Shaping a nanobody against a phage tail assembly chaperone

The target was a tail assembly chaperone protein from an unclassified member of the Schitoviridae, a family of bacteriophages. Its binding site combined a helical surface with a neighboring strand, offering both side chains to pack against and backbone groups for hydrogen bonding. None of the binders was made or assayed, and all structures and outcomes were computed.

Target sequence: MTSIKAPVKRKHFRFWAGEVTMVIDGGNGELAPLTVKTNCMTVVGDKDKLLPNDIAKAQQTLQVTVYKTMGDEFSKVKDVIAVTILFSTYMGYLSDEELKITTQQQEVEAKEPPAAANDPYSK

Starting binder, a nanobody of 116 residues: QLQLVESGGGLVQAGGSMRLSCAASGTFYFLWMGWHRQAPGKQRELVAKINPLITIYDDSVKGRFTISRDNTKNTVYLQMNSLKVEDTAVYYCAARLLSDSNTEYWGQGTQVTVSS

Predicted complex (target, then binder):
Amino acid sequence: MTSIKAPVKRKHFRFWAGEVTMVIDGGNGELAPLTVKTNCMTVVGDKDKLLPNDIAKAQQTLQVTVYKTMGDEFSKVKDVIAVTILFSTYMGYLSDEELKITTQQQEVEAKEPPAAANDPYSK
Amino acid sequence: QLQLVESGGGLVQAGGSMRLSCAASGTFYFLWMGWHRQAPGKQRELVAKINPLITIYDDSVKGRFTISRDNTKNTVYLQMNSLKVEDTAVYYCAARLLSDSNTEYWGQGTQVTVSS
């Protein structure tokens, strides 16, 4: 059986590691610092150019990743103090299939965040 | 260079409402945008601020004030309802950039006066 397959769609992926520094309600109204280190991947427009918008999008995505990681604990967050990029590298011009981890299935790109966490810099 | 321009201040009777606006020049990405106020003889204090994930209000304004942001205009608003004489202050727009987390940027301030 022979058929023409659709072209494989590839995108420029970039890896980011960073940390989100927060203040949380530690109990009885006492505030405590919390720094969560995590990573993400984003789609960028160019393998060689790293524009301010690409950095800002990564910082937004790290915040969303922390939100998802914290689950119910996020309700304790009282302030977001900083989002710091610690490391970044270009991953490649890759398809979604090439990014999948096949041994223990994990999504490599998060779903659309809650409405409050949607891209606040767009309409 | 980032500039923050406030508008909407003035004189209002107690129990009344007022809306402040703050427009940011240029195309910047913010960790926070928000409002602080300083009453005569007092220290500048946070009123409200907004971030992609959360909004934060000082307890004294919670339920009466609402901060919001128009993503298309790079503008933040403060809707102030049920105003009290104690809300009289100079209100400052403030912002902190994602690209420069060590610097807080301030507007020139706008006077809000609540009369009884």

In the starting model, all three of the binder's variable loops, CDR1 to CDR3, met the target. Binder Trp32 hydrogen-bonded to the backbone of target Val80, and binder Lys49 formed a salt bridge with target Asp79. Binder Tyr29, Pro52, Arg69 and Asn71 lay against the target's C-terminal tail. Each round compared one swap with the reference, meaning the best design up to that point.

Round 1 tried Ile54→Gly in CDR2, where the isoleucine rested against target Phe74, Lys78 and Asp79. With this swap, the predicted interaction was undermined, and the starting design remained the reference. The variant could not be placed on the target with confidence. Glycine removes the side chain and loosens the backbone, so the loop probably lost a nonpolar contact that had helped to seat it.

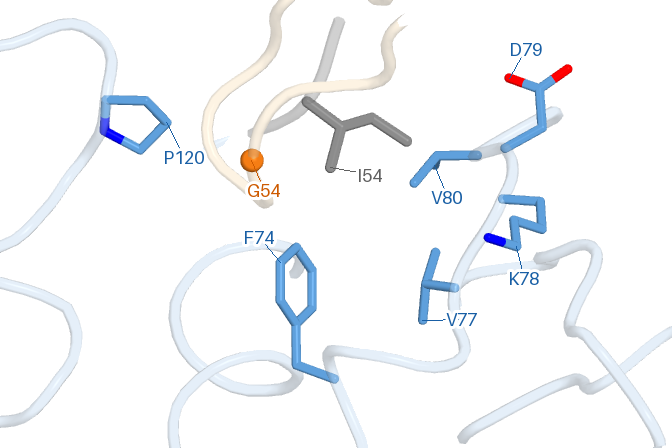
Ile54→Gly, with the old side chain in gray, the new residue in orange, and target residues including Phe74, Lys78 and Asp79 in blue. Only one of the repeated predictions is pictured each time, with dashes for its possible hydrogen bonds; some don't hold up in repeat predictions, and the text doesn't count them.

Round 2 made the swap Leu31→Val in CDR1. The leucine lightly brushed the target strand from Val80 to Val83. The swap weakened predicted affinity and was dropped. No reliable binding pose emerged, which suggested that the leucine's particular length and nonpolar shape mattered more than its light contacts implied.

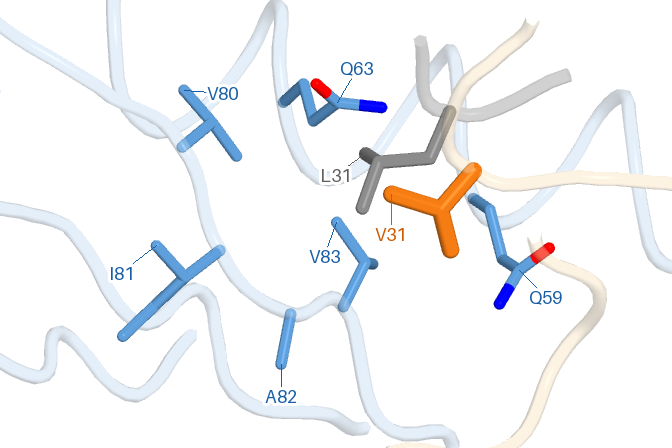
Leu31→Val beside target Gln63 and the strand from Val80 to Val83.

Round 3 introduced Ile56→Glu in CDR2, replacing a side chain that lay against target Lys78 and Asp79. For this swap, the model expected binding to hold about steady, and the reference was unchanged. The glutamate only grazed target Lys78, while binder Leu31 settled onto target Val80. Close packing at position 56 seemed dispensable, perhaps because a charged side chain there could remain in water.

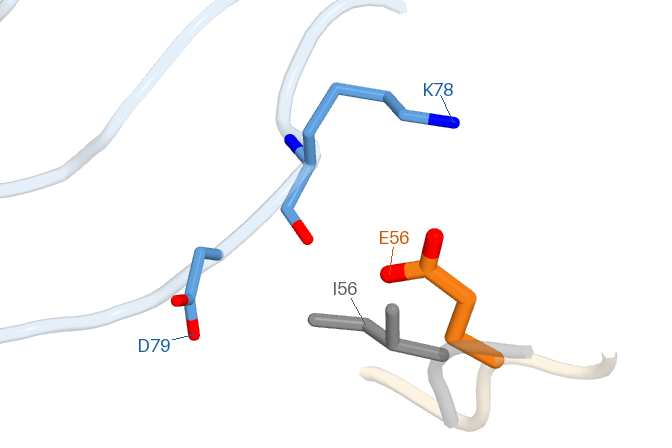
Ile56→Glu with target Lys78 and Asp79.

Round 4 tried Leu31→Gln, again replacing the leucine that skimmed target Val80 to Val83. The prediction placed this variant below the reference, and it was set aside. Its position on the target was uncertain. Glutamine has at least the reach of leucine but ends in a polar amide, probably a poor match for this nonpolar stretch of strand.

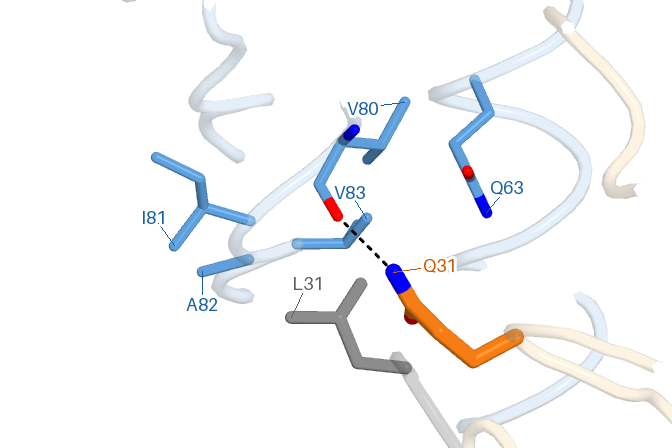
Leu31→Gln near target Gln63, Val80, Ile81 and Val83.

Round 5 made the swap Ile54→Gln at the CDR2 contact with target Phe74, Lys78 and Asp79. The binder with this swap was predicted to underperform the reference, which stayed in place. The model found no convincing arrangement for the pair. Taken with the glycine result, this suggested that simply having a side chain was insufficient, and that the surface around target Phe74 preferred a hydrophobic one.

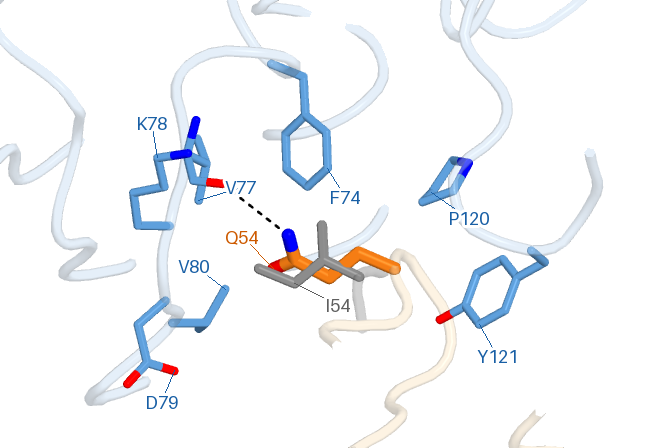
Ile54→Gln among target Phe74, Val77, Lys78 and Asp79.

Round 6 turned to Phe30→Asn in CDR1, where the ring made only glancing contact with target Tyr121. The swap left the modelled interaction weaker and was not kept. No dependable pose was obtained. So slight a contact hardly explained the loss, although the ring may have helped to hold CDR1 in shape.

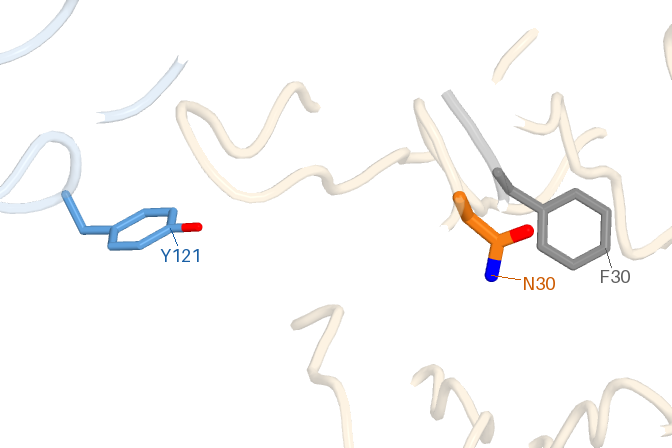
Phe30→Asn with target Tyr121.

Round 7 tried Phe30→Ile, exchanging the same ring at the edge of target Tyr121 for a branched hydrocarbon. This swap lowered predicted affinity, so the phenylalanine stayed. The binder again lacked a well-defined placement. Since neither a polar nor an aliphatic residue could stand in, the size or flatness of the ring was probably what counted.

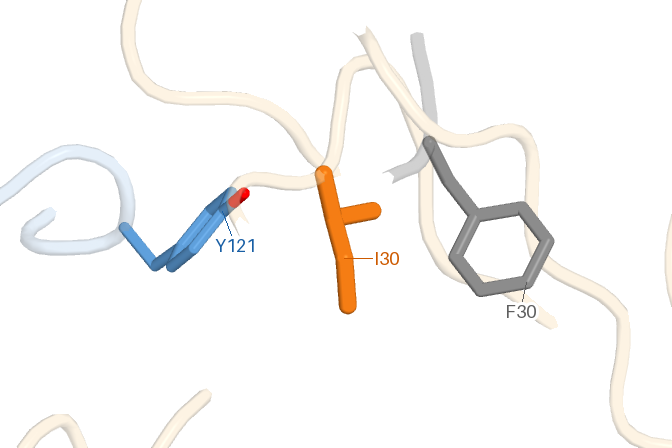
Phe30→Ile with target Tyr121.

Round 8 introduced Leu98→Ser in CDR3. The leucine's side chain leaned on target Gln59 and Val83, and its backbone hydrogen-bonded to that same glutamine. For this swap, binding was expected to fall, and the reference stood. The variant gave no trustworthy complex. Serine has the same backbone groups, so the likelier loss was the nonpolar bulk that had held them in position.

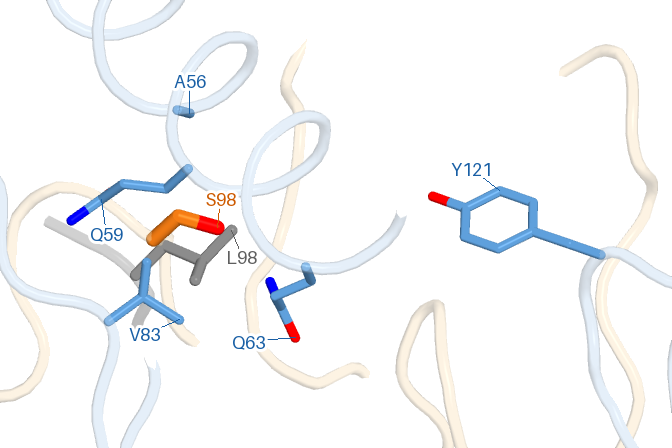
Leu98→Ser near target Ala56, Gln59 and Val83.

Round 9 made the swap Asn51→Val in CDR2, where the asparagine formed a hydrogen bond with target Gln63. Assessed against the target, the variant came below the reference in predicted binding and was discarded. Its pose was unresolved. Valine is similar in size but has no amide, which pointed to the hydrogen bond as the missing element, though a change in loop shape was also possible.

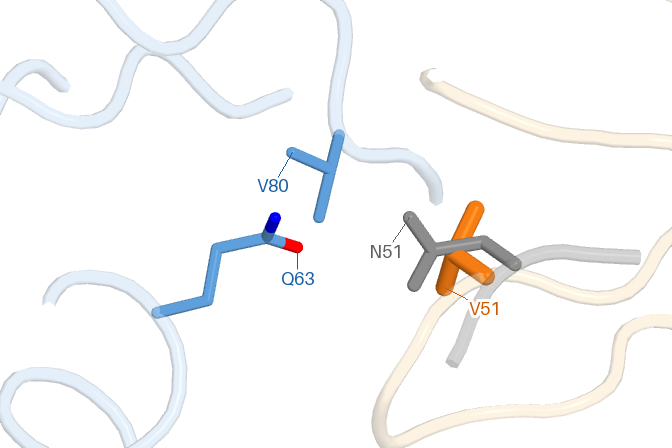
Asn51→Val with target Gln63 and Val80.

Round 10 tried Ser101→Gln in CDR3, at a serine that had no lasting contact with the target. The binder with this swap was predicted to outbind the reference and took its place. Gln101 formed a hydrogen bond to the backbone of target Val83. The longer side chain apparently spanned a gap that serine could not, giving CDR3 a polar attachment to the strand.

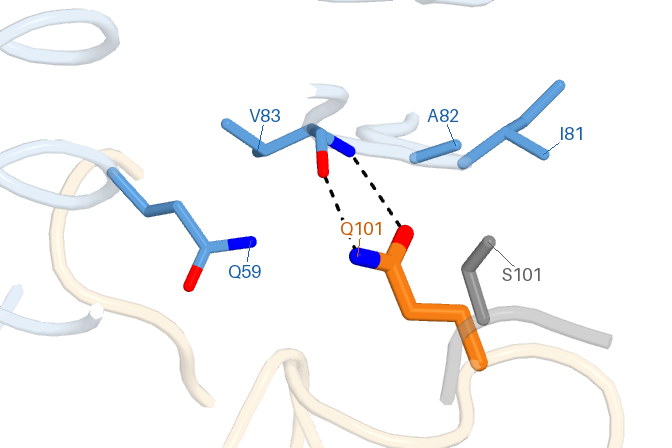
Ser101→Gln near target Gln59, Ile81, Ala82 and Val83.

Round 11 added Ile50→Val to the design carrying Gln101. This CDR2 isoleucine did not consistently touch the target. The swap left the predicted interaction essentially undisturbed and was not carried forward. Valine made no regular contact either, so trimming a carbon here presumably altered little that the target could meet.

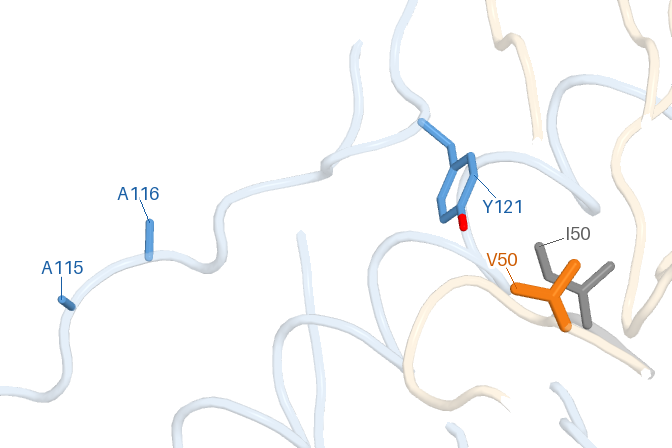
Ile50→Val with target Ala115, Ala116 and Tyr121.

Round 12 introduced Trp32→Leu in CDR1. The tryptophan both pressed against target Val80 and hydrogen-bonded to its backbone. The swap reduced computed affinity, and the reference was retained. Leu32 only skimmed target Asp79 and Val80, and the binder shifted. Binder Leu53 moved from target Gln63 to Val80, binder Ile56 rested on target Lys78, and binder Arg96 gained a hydrogen bond to the backbone of target Ile81. These contacts apparently could not make up for the indole ring, which supplies a broad surface and a hydrogen-bond donor together.

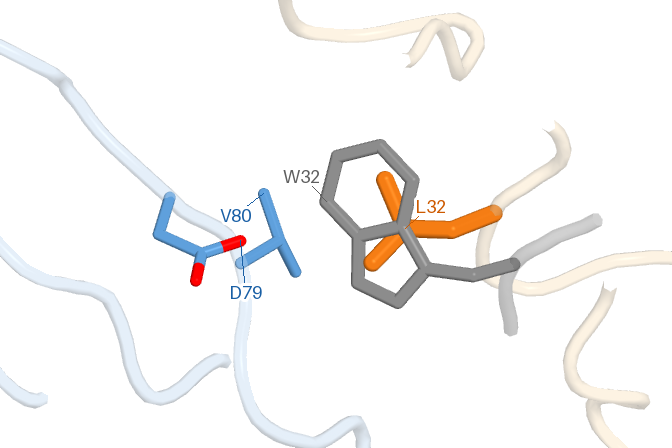
Trp32→Leu with target Asp79 and Val80.

Round 13 made the swap Leu53→Ile in CDR2, where the leucine sat against target Gln63 and Phe74. For this swap, the model expected binding to rise, and the design with Ile53 and Gln101 became the reference. Ile53 kept the leucine's partners and also reached target Val64, Tyr67 and Val80. Its neighbor Ile54 settled against target Val77 and Lys78 and drew away from Asp79 and Val80. Leucine and isoleucine are isomers, so the gain probably came from shape, with branching nearer the backbone better suited to the hydrophobic patch between helix and strand.

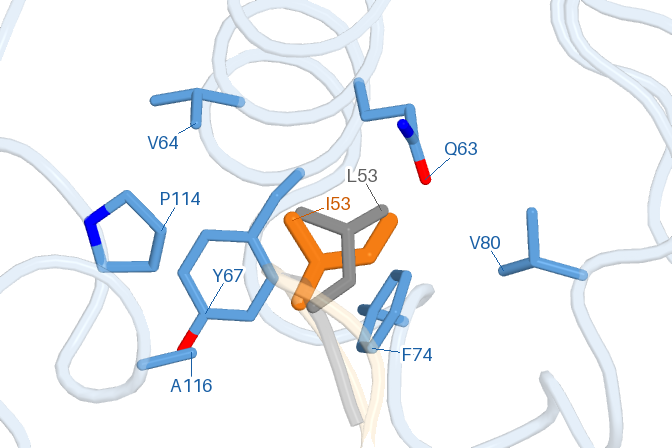
Leu53→Ile among target Gln63, Val64, Tyr67, Phe74 and Val80.

Round 14 tried Leu31→Tyr. In the current reference, this leucine lay in light contact with target Gln63, Val80, Ile81 and Val83. The prediction placed the variant far below the reference, and it was rejected. No credible pose was found, possibly because the large ring could not fit beside the strand. With valine shorter, glutamine more polar and tyrosine bulkier, the position appeared to need a nonpolar side chain of about leucine's size.

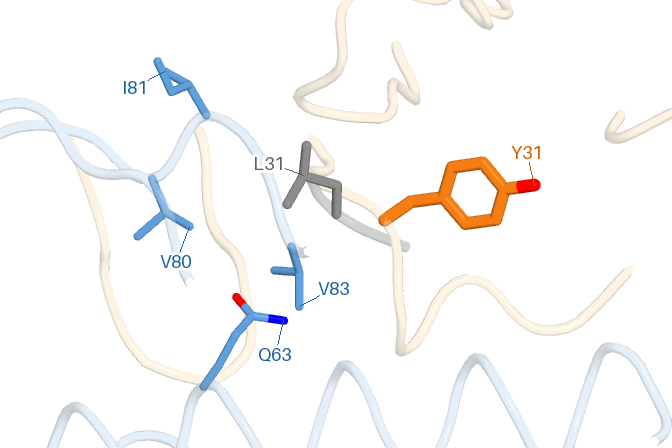
Leu31→Tyr, overlaid on the earlier design's pose, with target Gln63, Val80, Ile81 and Val83.

Round 15 introduced Asn102→Ser in CDR3, where the asparagine had no persistent partner on the target. The binder with this swap roughly matched the reference in predicted binding, so Asn102 was kept. The serine likewise stayed clear of the target, and a new contact between binder Leu98 and target Gln60 brought no evident benefit. Position 102 probably lay outside the working interface.

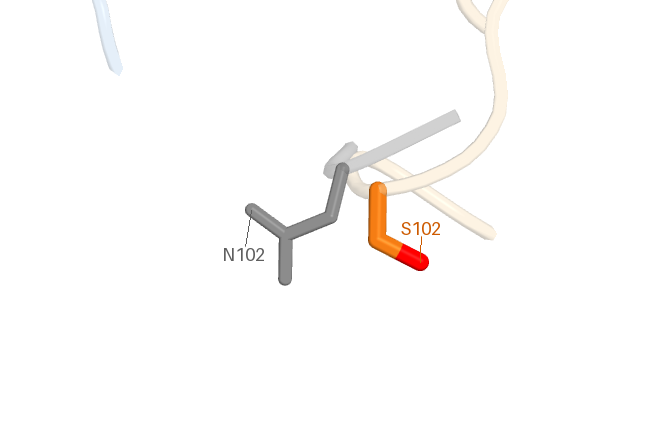
Asn102→Ser, with no target residue near enough to be drawn.

Round 16 made the swap Pro52→Ile in CDR2, where the proline by now rested on target Gln60. Owing to this swap, the predicted interaction was reinforced, and Ile52 joined Ile53 and Gln101 in a new reference. The isoleucine lay across target Gln60, Gln63 and Val64. The binder shifted, and its Leu98 lost contact with target Val83. Covering more of the helix likely outweighed that loss, and release from proline's backbone constraint may have helped.

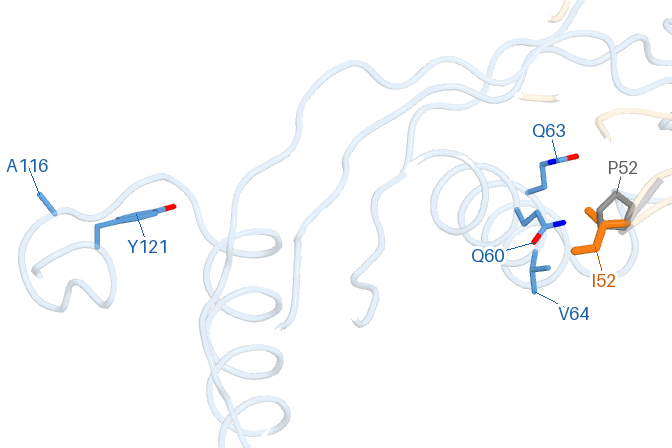
Pro52→Ile beside target Gln60, Gln63 and Val64.

Round 17 tried Asn51→Pro. In the reference, the asparagine hydrogen-bonded to target Gln63 and also lay against target Val80. The swap sharply weakened predicted affinity and was dropped. The variant could not be positioned reliably. Like valine, proline offers no side-chain hydrogen bond, and its ring may also have distorted the loop just ahead of the run of isoleucines.

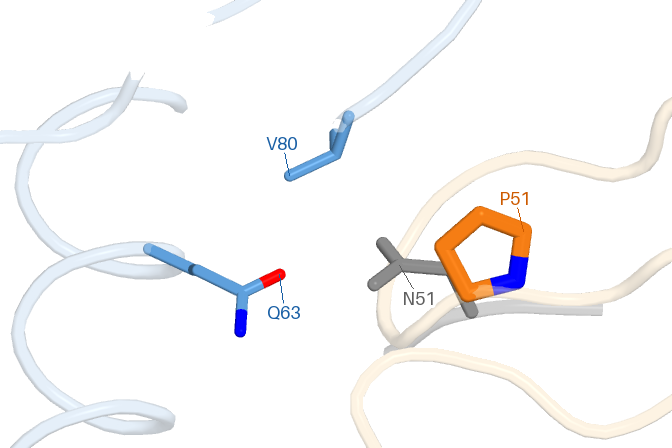
Asn51→Pro with target Gln63 and Val80.

The best design overall carried Pro52→Ile + Leu53→Ile + Ser101→Gln. It ranked far above the start in predicted binding, and its interface was modelled with confidence.

Final binder sequence: QLQLVESGGGLVQAGGSMRLSCAASGTFYFLWMGWHRQAPGKQRELVAKINIIITIYDDSVKGRFTISRDNTKNTVYLQMNSLKVEDTAVYYCAARLLSDQNTEYWGQGTQVTVSS

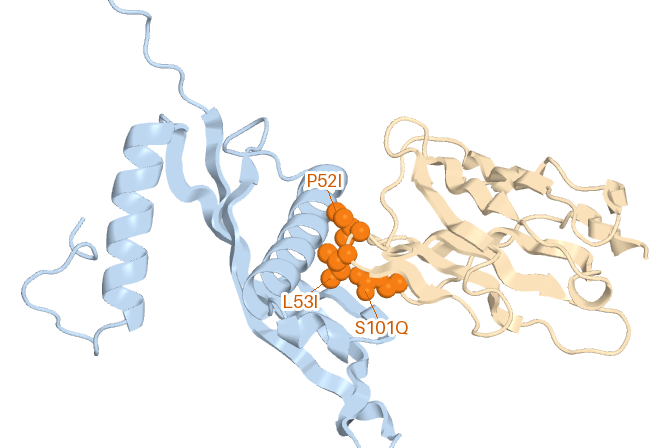
The whole final complex, with the target in pale blue, the binder in pale orange, and the side chains that differ from the start as orange spheres.

For this target, the predictions favored a hydrophobic run in CDR2 reaching from the helical surface to the strand. Binder Ile52 covered target Gln60, Gln63 and Val64, binder Ile53 met the patch around target Val64, Tyr67, Phe74 and Val80, and binder Ile54 lay against target Phe74, Val77 and Lys78. A bulky nonpolar residue was also preferred at binder position 98, where leucine met target Ala56, Gln59 and Gln60.

Around this packing, the predictions favored hydrogen-bonding side chains of suitable reach: binder Trp32 for the backbone of target Val80, binder Asn51 for target Gln63, and binder Gln101 for the backbone of target Val83. Binder Tyr29 on the helix and the salt bridge from binder Lys49 to target Asp79 also belonged to the interface, though neither was varied. Binder positions 50, 56 and 102 each tolerated the one swap tried.

The changes to avoid in the binder, by these predictions, were glycine or a polar residue at 54, a small polar residue at 98, loss of the amide at 51, and loss of the aromatic ring at 30 or 32. Position 31 was best left as leucine despite its light contacts, and tyrosine there, like proline at 51, carried a large predicted cost.